Working through one nanobody design run against a phosphatase-like domain, swap by swap

The target is a beta-lactamase hydrolase-like protein phosphatase-like domain-containing protein from Alphaproteobacteria, and the sequence used may be just one domain of it.

Target sequence: MTDFRRVTDDLSVSPQIRVEDVEEAARQGFRTIINNRPDGETPDQPPSREIEAAAQAAGLAYFHIPVTGGPTPQQVETTGKVLADAARPVLAFCRSGTRSIVTWSLCQAASGARPRDELVELGRQAGYDLSGVLGG

Starting nanobody: EVQLLESGGGLVQPGGSLRLSCAASGRSISDYAMAWFRQAPGKERELVSEIQWDGTTKYADSVKGRFTISRDNSKNTLYLQMNSLKPEDTAVYYCNAWRERPNRMDLYWGQGTLVTVSS

The predicted pose of the binder on its target:
Amino acid sequence: MTDFRRVTDDLSVSPQIRVEDVEEAARQGFRTIINNRPDGETPDQPPSREIEAAAQAAGLAYFHIPVTGGPTPQQVETTGKVLADAARPVLAFCRSGTRSIVTWSLCQAASGARPRDELVELGRQAGYDLSGVLGG
Amino acid sequence: EVQLLESGGGLVQPGGSLRLSCAASGRSISDYAMAWFRQAPGKERELVSEIQWDGTTKYADSVKGRFTISRDNSKNTLYLQMNSLKPEDTAVYYCNAWRERPNRMDLYWGQGTLVTVSS
């Protein structure tokens, strides 16, 4: 059973997905997967390359943008470019989904696409407290 | 809230040493992971070294054996001892602190301190 947490019509975030969850993401209509988790964080973690192979087999675009600690300004910029061009909807994951929604929210704030208080509320509705990065 | 202030940067000859400090204020950082990142002109910001709240450390391959990360929780301060410096170590060095919970992150960056290694 998957735990894809909807943030907007265009973005959902998730804890670590399994290789078999990629087919379910495709079945639910996702077109792009972003992996925000560095390889090797836990011994049981599927490697990025295996999830990428499953995404390719299912016809999904795949990006590995690993975030250690908080996202750097370059990672925020890179993620913004990917999101601007990606086929929607997008599923982004890391260990708990937190780094994924944090990175997305910083992209949104930097571009001015959404006010910070709206981003904090979207986070809350998806099960995340973004006030520690957005000041809300 | 946490504010991070780096110091100890400067001009040094190849083979020299510097010690960077990052003083945290506003609250204790004892349960935070902390790291040094660096950014050379025209390059992406890269991880140099990381230290967890339990003292576990990690180093980029390019600095192993030359740099030592440490923390002093009683002074709320992170350090980077940089020995055997090379011109390729020239960069702005940034202090970073984060605490990640299953549904929340607290994230802070310092403003950076410039290290120049030149002959």

Everything below, structures and outcomes alike, was computed by a model judging the interface, and nothing was measured at the bench. Residues are numbered sequentially along each chain as shown.

The first variant put two swaps into CDR3, the long third loop of the nanobody: M105N and L107A. With both in place, the binder was predicted to end up far weaker, so the starting design stayed the best. Before the change, the binder's Met105 packed against the target's Gly69, Gly70, Val102 and Val133, while Leu107 sat on Gly70 and Val133. Afterwards the model could not place either new side chain reliably, so there are no new contacts to read. A likely reason is that polar Asn and tiny Ala offer a greasy patch much less than Met and Leu did, though the pair doesn't say which swap hurt more.

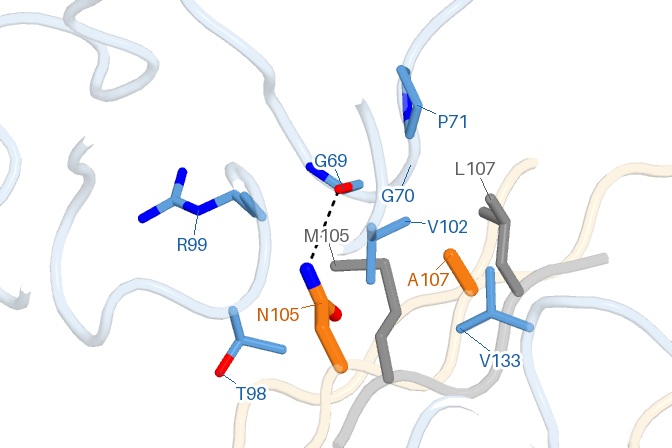
Close-up of M105N and L107A, with the old side chains in gray, the new ones in orange and the target's residues, including Gly69, Gly70, Val102 and Val133, in blue. Only one of the repeated predictions is pictured each time, with dashes for its possible hydrogen bonds; only those that persist from model to model count as bonds in the text.

The second variant paired E100S with R104F, also in CDR3. Carrying both, the binder was predicted to form an interaction about as strong as that of the best design so far, which was kept. The binder's Glu100 had packed on the target's Arg99 and formed a salt bridge with it, and Ser100 found no steady partner. The binder's Arg104 had a salt bridge with Asp129 and a hydrogen bond to Ser131, whereas Phe104 packed on Asp129 and Gly132 instead. Two salt bridges went and the prediction hardly moved, perhaps because the large Phe made up some of the loss through packing.

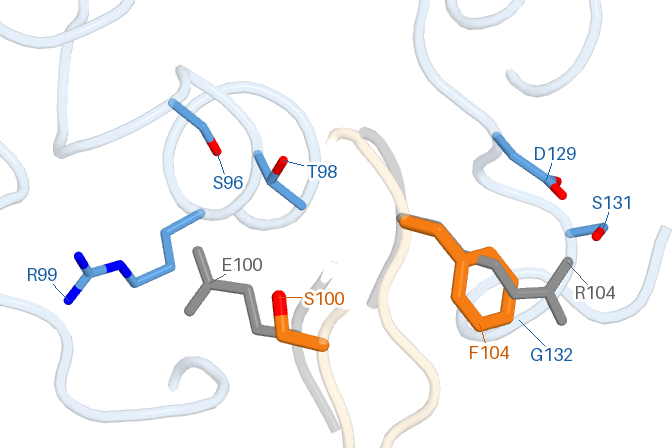
Close-up of E100S and R104F beside target residues Arg99, Asp129, Ser131 and Gly132.

The third variant changed the same two positions differently: E100R and R104P. Once the binder took on this pair, its engagement with the target was predicted to be severely impaired, and the starting design remained the one to build on. The contacts given up were the same as before, the salt bridges to the target's Arg99 and Asp129 and the hydrogen bond to Ser131, but this time neither replacement settled into a reliable position. E100R puts a positive charge where the partner had been the positively charged Arg99, so repulsion is a plausible part of the trouble. R104P removes a charge that suited Asp129, and the two effects can't be separated here.

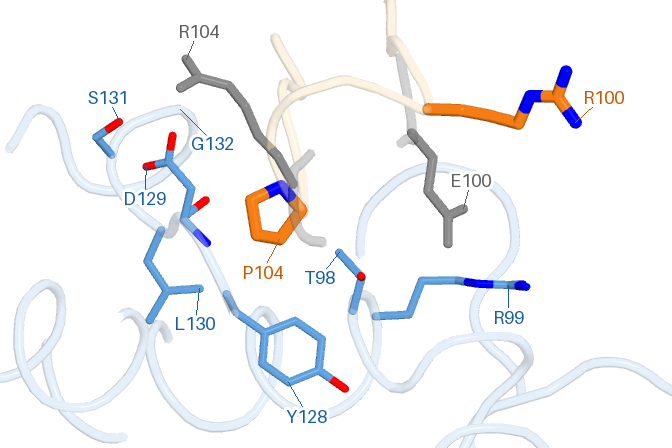
Close-up of E100R and R104P, laid onto the earlier design's pose, near target residues Arg99, Asp129 and Ser131.

The fourth variant combined E100P with L107A. With these applied, binding to the target was presumably much reduced, and the best design so far did not change. Glu100 again gave up its salt bridge with the target's Arg99, and Leu107 its packing on Gly70 and Val133. The model had no dependable placement for Pro100 or Ala107. Pro can't carry the negative charge that answers Arg99, and Ala is small for a spot that had held Leu, so either swap could have contributed.

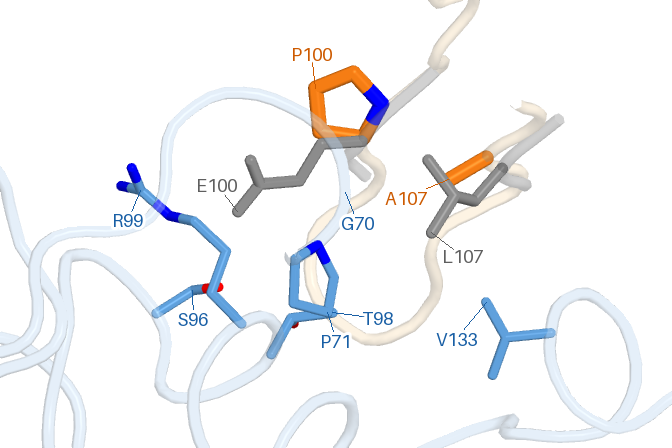
Close-up of E100P and L107A, with target residues Gly70, Arg99 and Val133 among those drawn.

The fifth variant brought N96Q and W98S, near the start of CDR3. Swapping both in left the binder predicted to bind just like the best design so far, which was retained. The binder's Asn96 had no steady contact, while the side chain of Gln96 picked up a hydrogen bond to the backbone of the target's Gly70. Going the other way, Trp98 had packed on Gly69, and Ser98 only grazed Gly69 and Gly70. The new hydrogen bond may have offset the lost aromatic packing, but with two swaps at once that is only a guess.

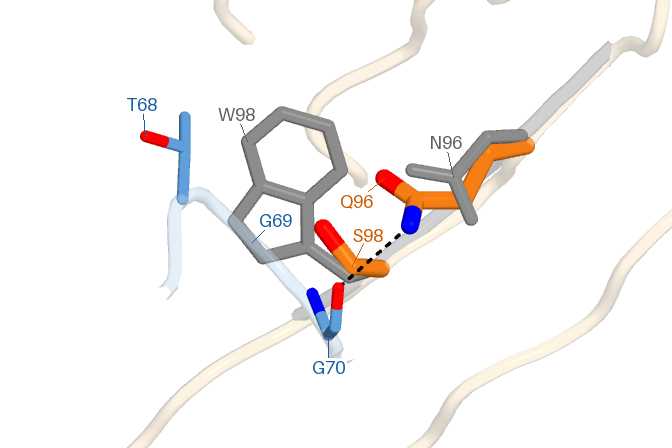
Close-up of N96Q and W98S near target residues Thr68, Gly69 and Gly70.

The sixth variant was a single swap, M105I. Carrying it, the binder was predicted to form an interaction that matched that of the best design so far, so Met105 was kept. Met had packed on the target's Gly69, Gly70, Val102 and Val133. Ile held on to the two valines but left the glycines and leaned on Thr98 and Arg99 instead. Both side chains are hydrophobic and of similar bulk, which fits a prediction that stayed put.

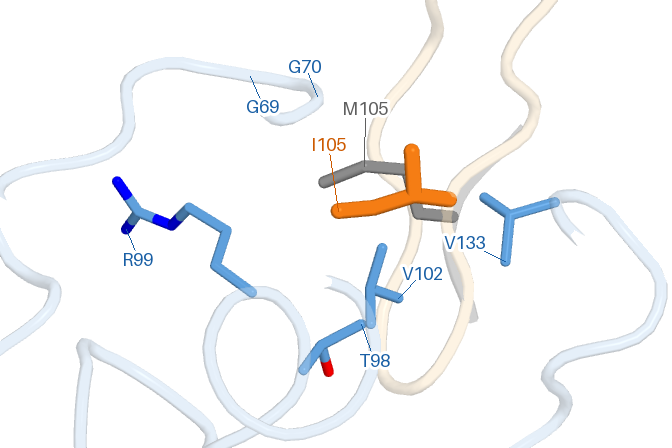
Close-up of M105I with target residues Gly69, Gly70, Thr98, Arg99, Val102 and Val133.

The seventh variant tried another hydrophobic residue at the same place, M105L. Once the binder took on this swap, its engagement with the target was predicted to be enhanced, so Leu105 was carried forward. Leu packed on the target's Gly69, Val102 and Val133, dropping only Gly70 from the set Met had touched, and the binder's Trp98 now also reached Thr68. Leu seems to suit this nonpolar spot in size and character, but the contacts changed so little that they don't really explain the gain.

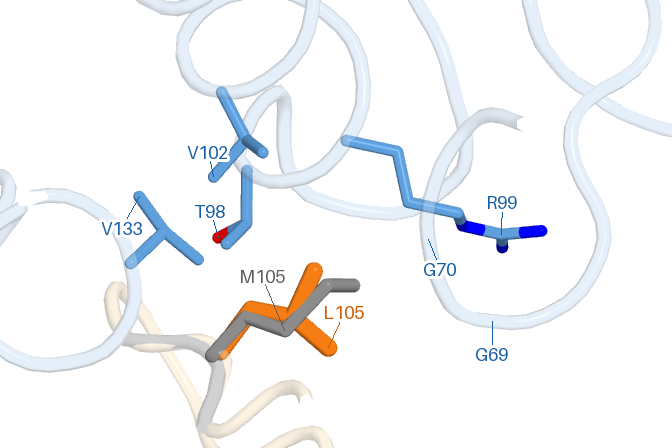
Close-up of M105L with target residues Gly69, Gly70, Val102 and Val133 among those drawn.

The eighth variant started from that improved design and made the swap L105V. With Val in place, binding to the target was presumably reduced, and Leu105 stayed. Leu had packed on the target's Gly69, Val102 and Val133, while Val kept Val102, added Thr98 and lost the other two. The binder's Glu100 gained a hydrogen bond to Ser96, which evidently wasn't enough to compensate in the prediction. Val is still hydrophobic but smaller, so it probably fills the spot less well.

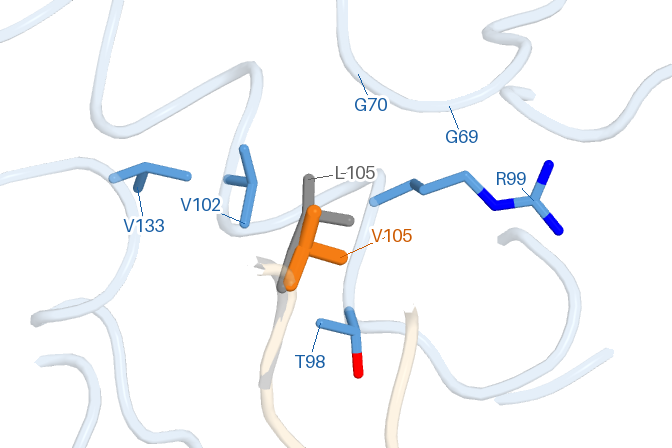
Close-up of L105V with target residues Gly69, Thr98, Val102 and Val133 among those drawn.

The ninth variant, again on the Leu105 design, joined W98H and L107R. Swapping in both gave a binder predicted to be weaker, and neither was kept. The binder's Trp98 had packed on the target's Thr68 and Gly69, and His98 kept only Gly69. Leu107 had packed on Gly70, whereas Arg107 made just light contact with Gly70 and its neighbors Gly69, Leu106 and Val133. Leu105 also let go of Val133, although the side chain of Asn96 gained a hydrogen bond to the backbone of Gly69. A charged Arg next to Leu106 and Val133 is a likely mismatch, but W98H may share the blame.

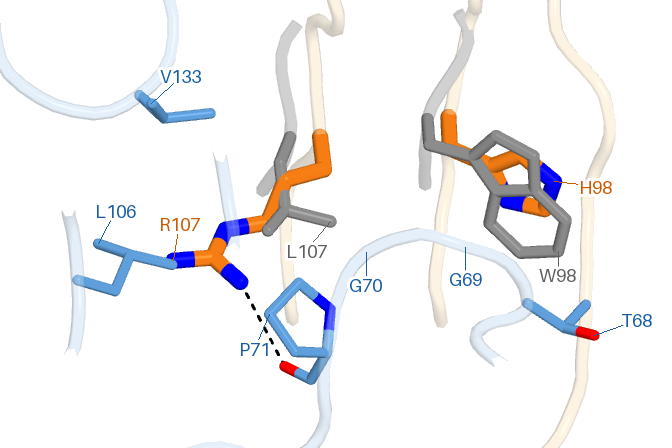
Close-up of W98H and L107R near target residues Thr68, Gly69, Gly70, Leu106 and Val133.

The tenth variant, still on the Leu105 design, paired N103R with L107F. Carrying the two, the binder was predicted to form an interaction stronger than that of the best design so far, and both swaps were carried forward. Leu107 had packed only on the target's Gly70, while Phe107 covered Gly70, Pro71, Leu106 and Val133. The binder's Asn103 had packed on Tyr128, whereas the side chain of Arg103 made a hydrogen bond to the backbone of Gly127. The backbone hydrogen bond between position 103 and Asp129 survived. There were losses too, as Arg45 dropped a hydrogen bond to Gln74 and Leu105 its packing on Val133. The larger aromatic ring at 107 is a reasonable source of the gain, but the pair was never split.

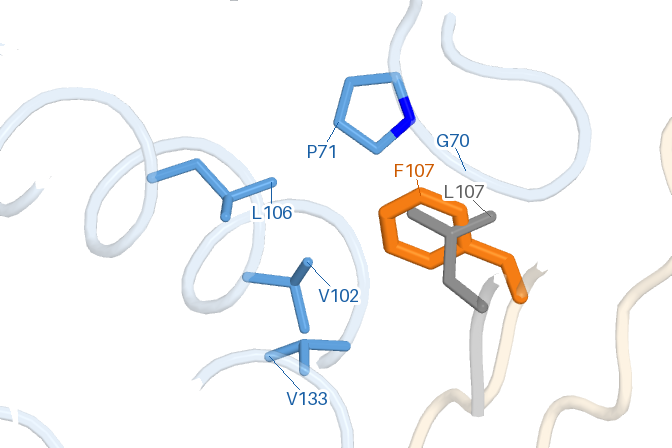
Close-up of L107F with target residues Gly70, Pro71, Val102, Leu106 and Val133.

The eleventh variant, built on the Arg103 and Phe107 design, made the swaps D106E and F107L. Once both were in, the binder's engagement with the target was predicted to be badly impaired, so Asp106 and Phe107 stayed. Leu107 shrank back to packing on the target's Gly70 alone. Asp106 had only brushed Gly132, and Glu106 had no steady contact. Elsewhere, Pro102 lost its backbone hydrogen bonds to Ser96 and Thr98, and Arg103 gained one to Thr98 but ended up close to the target's Arg5, which has the same charge. Losing the bulk of Phe probably hurt, yet Leu107 had served in earlier designs, so it doesn't account for such a large drop alone.

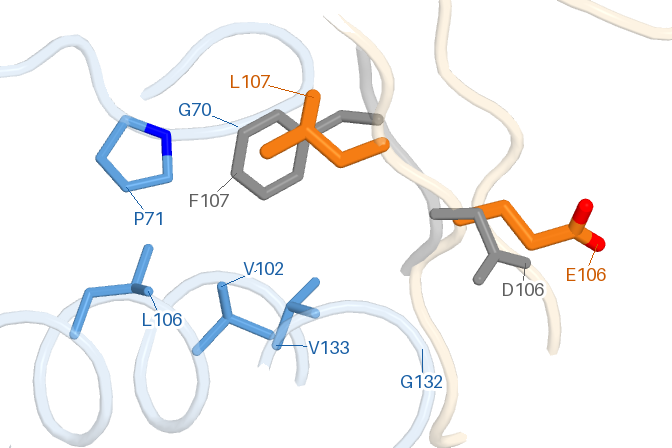
Close-up of D106E and F107L with target residues Gly70, Pro71, Leu106, Gly132 and Val133 among those drawn.

The twelfth variant kept Phe107 and combined R103S with D106E. With these applied, binding to the target was presumably maintained, and the best design so far stood. The binder's Arg103 lost its side-chain hydrogen bond to the backbone of the target's Gly127, while Ser103 packed on Tyr128. The backbone hydrogen bond with Asp129 was there in both. Glu106 again lacked the light touch Asp106 had on Gly132. The shared backbone bond may be why so different a side chain at 103 was tolerated.

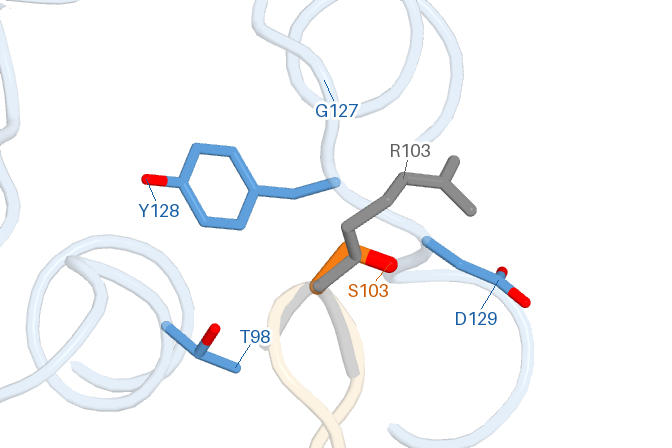
Close-up of R103S with target residues Thr98, Gly127, Tyr128 and Asp129.

The thirteenth variant moved to CDR2, the second loop, with the single swap E50L. Swapping it in left the binder predicted to bind just like the best design so far, and Glu50 was kept. Glu50 had only lightly touched the target's Thr68, and Leu50 did the same. With so little contact either way, a charged and a greasy side chain were apparently interchangeable.

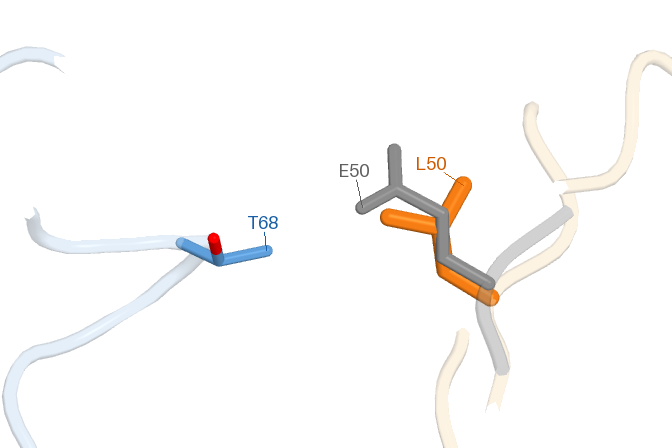
Close-up of E50L with target residue Thr68.

The fourteenth variant combined K58Y in CDR2 with W98S in CDR3. Carrying both, the binder was predicted to form an interaction matching that of the best design so far, which was not replaced. Lys58 had only skimmed the target's Gly40 and Glu41, and Tyr58 touched nothing steadily. Trp98 had packed on Thr68 and Gly69, and Ser98 kept just Gly69. Around them, Phe37 shifted from Thr72 to Thr68, Asn96 came to rest on Gly69, and Arg45 left Pro73. These small gains and losses may roughly cancel.

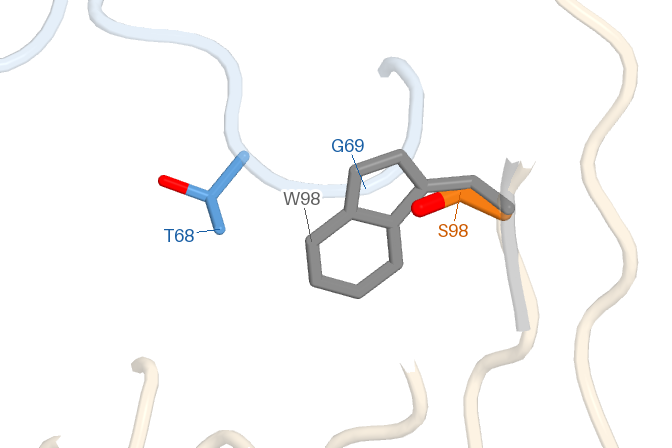
Close-up of W98S with target residues Thr68 and Gly69.

The fifteenth variant joined W53S in CDR2 with R101T in CDR3. Once the binder took on the pair, its engagement with the target was predicted to be enhanced, and both swaps were carried forward. Neither Trp53 nor Ser53 had a steady contact with the target. Arg101 had lightly touched Ser96 and Thr98, while Thr101 formed a hydrogen bond to Thr98 through its backbone. That bond may help, but it doesn't involve the new side chain, and the contacts give no role to W53S, so the gain is only partly explained.

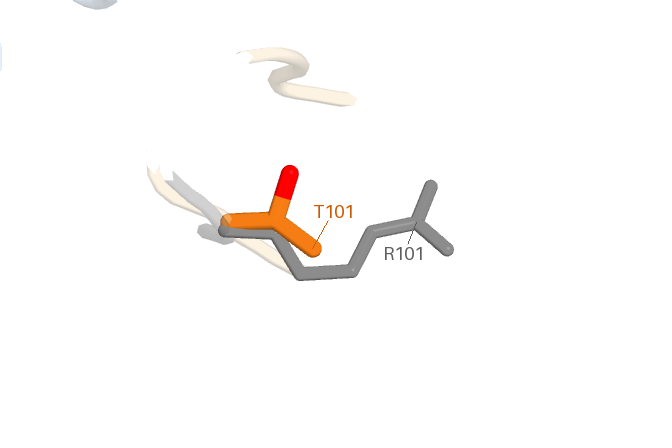
Close-up of R101T, where no target residue is close enough to be drawn.

The sixteenth variant, on the Ser53 and Thr101 design, made the swaps P102R and R103F. With both applied, binding to the target was presumably maintained, and Pro102 and Arg103 stayed. Arg102 kept the backbone hydrogen bonds to the target's Ser96 and Thr98 that Pro102 had made. Phe103 gave up the side-chain hydrogen bond to Gly127 but packed on Tyr128 and Asp129, kept the backbone bond with Asp129 and added one to Thr98. Leu105 lost its packing on Gly69. New packing by the aromatic ring may have balanced what was lost.

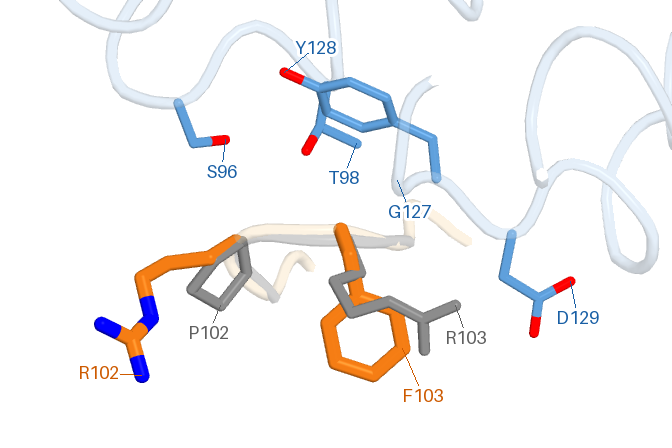
Close-up of P102R and R103F with target residues Ser96, Thr98, Gly127, Tyr128 and Asp129.

That was the last variant, so the best design overall is the one carrying W53S, R101T, N103R, M105L and L107F, predicted to bind far more strongly than the starting nanobody.

Final nanobody: EVQLLESGGGLVQPGGSLRLSCAASGRSISDYAMAWFRQAPGKERELVSEIQSDGTTKYADSVKGRFTISRDNSKNTLYLQMNSLKPEDTAVYYCNAWRETPRRLDFYWGQGTLVTVSS

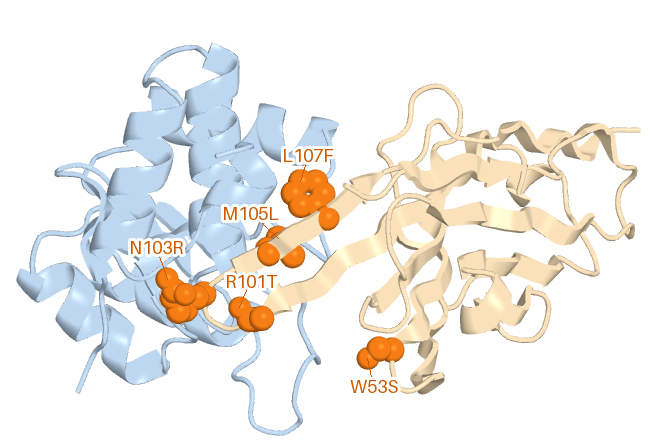
The whole final complex, with the target in pale blue, the binder in pale orange and the side chains that differ from the start as orange spheres.

So what does this target want from a binder? The predictions favor a hydrophobic core at the binder's 105 and 107. At 105, Leu did best, Met and Ile were level with each other, and Val was weaker, so size matters as well as greasiness. Asn there was part of a pair that failed badly. At 107, a large aromatic such as Phe looks best against Gly70, Pro71, Leu106 and Val133, although it arrived together with N103R. Ala and Arg at 107 appeared only in losing pairs and are best avoided.

Around that core, charge should match. Glu100 facing the target's Arg99 and Arg104 facing Asp129 are sensible choices, though not strictly required, since Ser100 with Phe104 held level. Arg or Pro at 100 and Pro at 104 came only in pairs that did far worse. Positions 101 to 103 work largely through backbone hydrogen bonds to Ser96, Thr98 and Asp129, so their side chains look more forgiving, and Arg, Ser and Phe at 103 all fared similarly in the later designs. Trp98 packs on Thr68 and Gly69, yet Ser was tolerated there twice alongside other swaps, while His came in a weaker pair. Asp106 is the cautious choice, because Glu gained nothing and was once part of a large loss. Glu50 seems free to vary, and Lys58 probably is too. The framework residues Phe37, Glu44, Arg45, Leu47 and Trp109 also touch the target in the final model, but they were never varied, so the safest course is to leave them alone.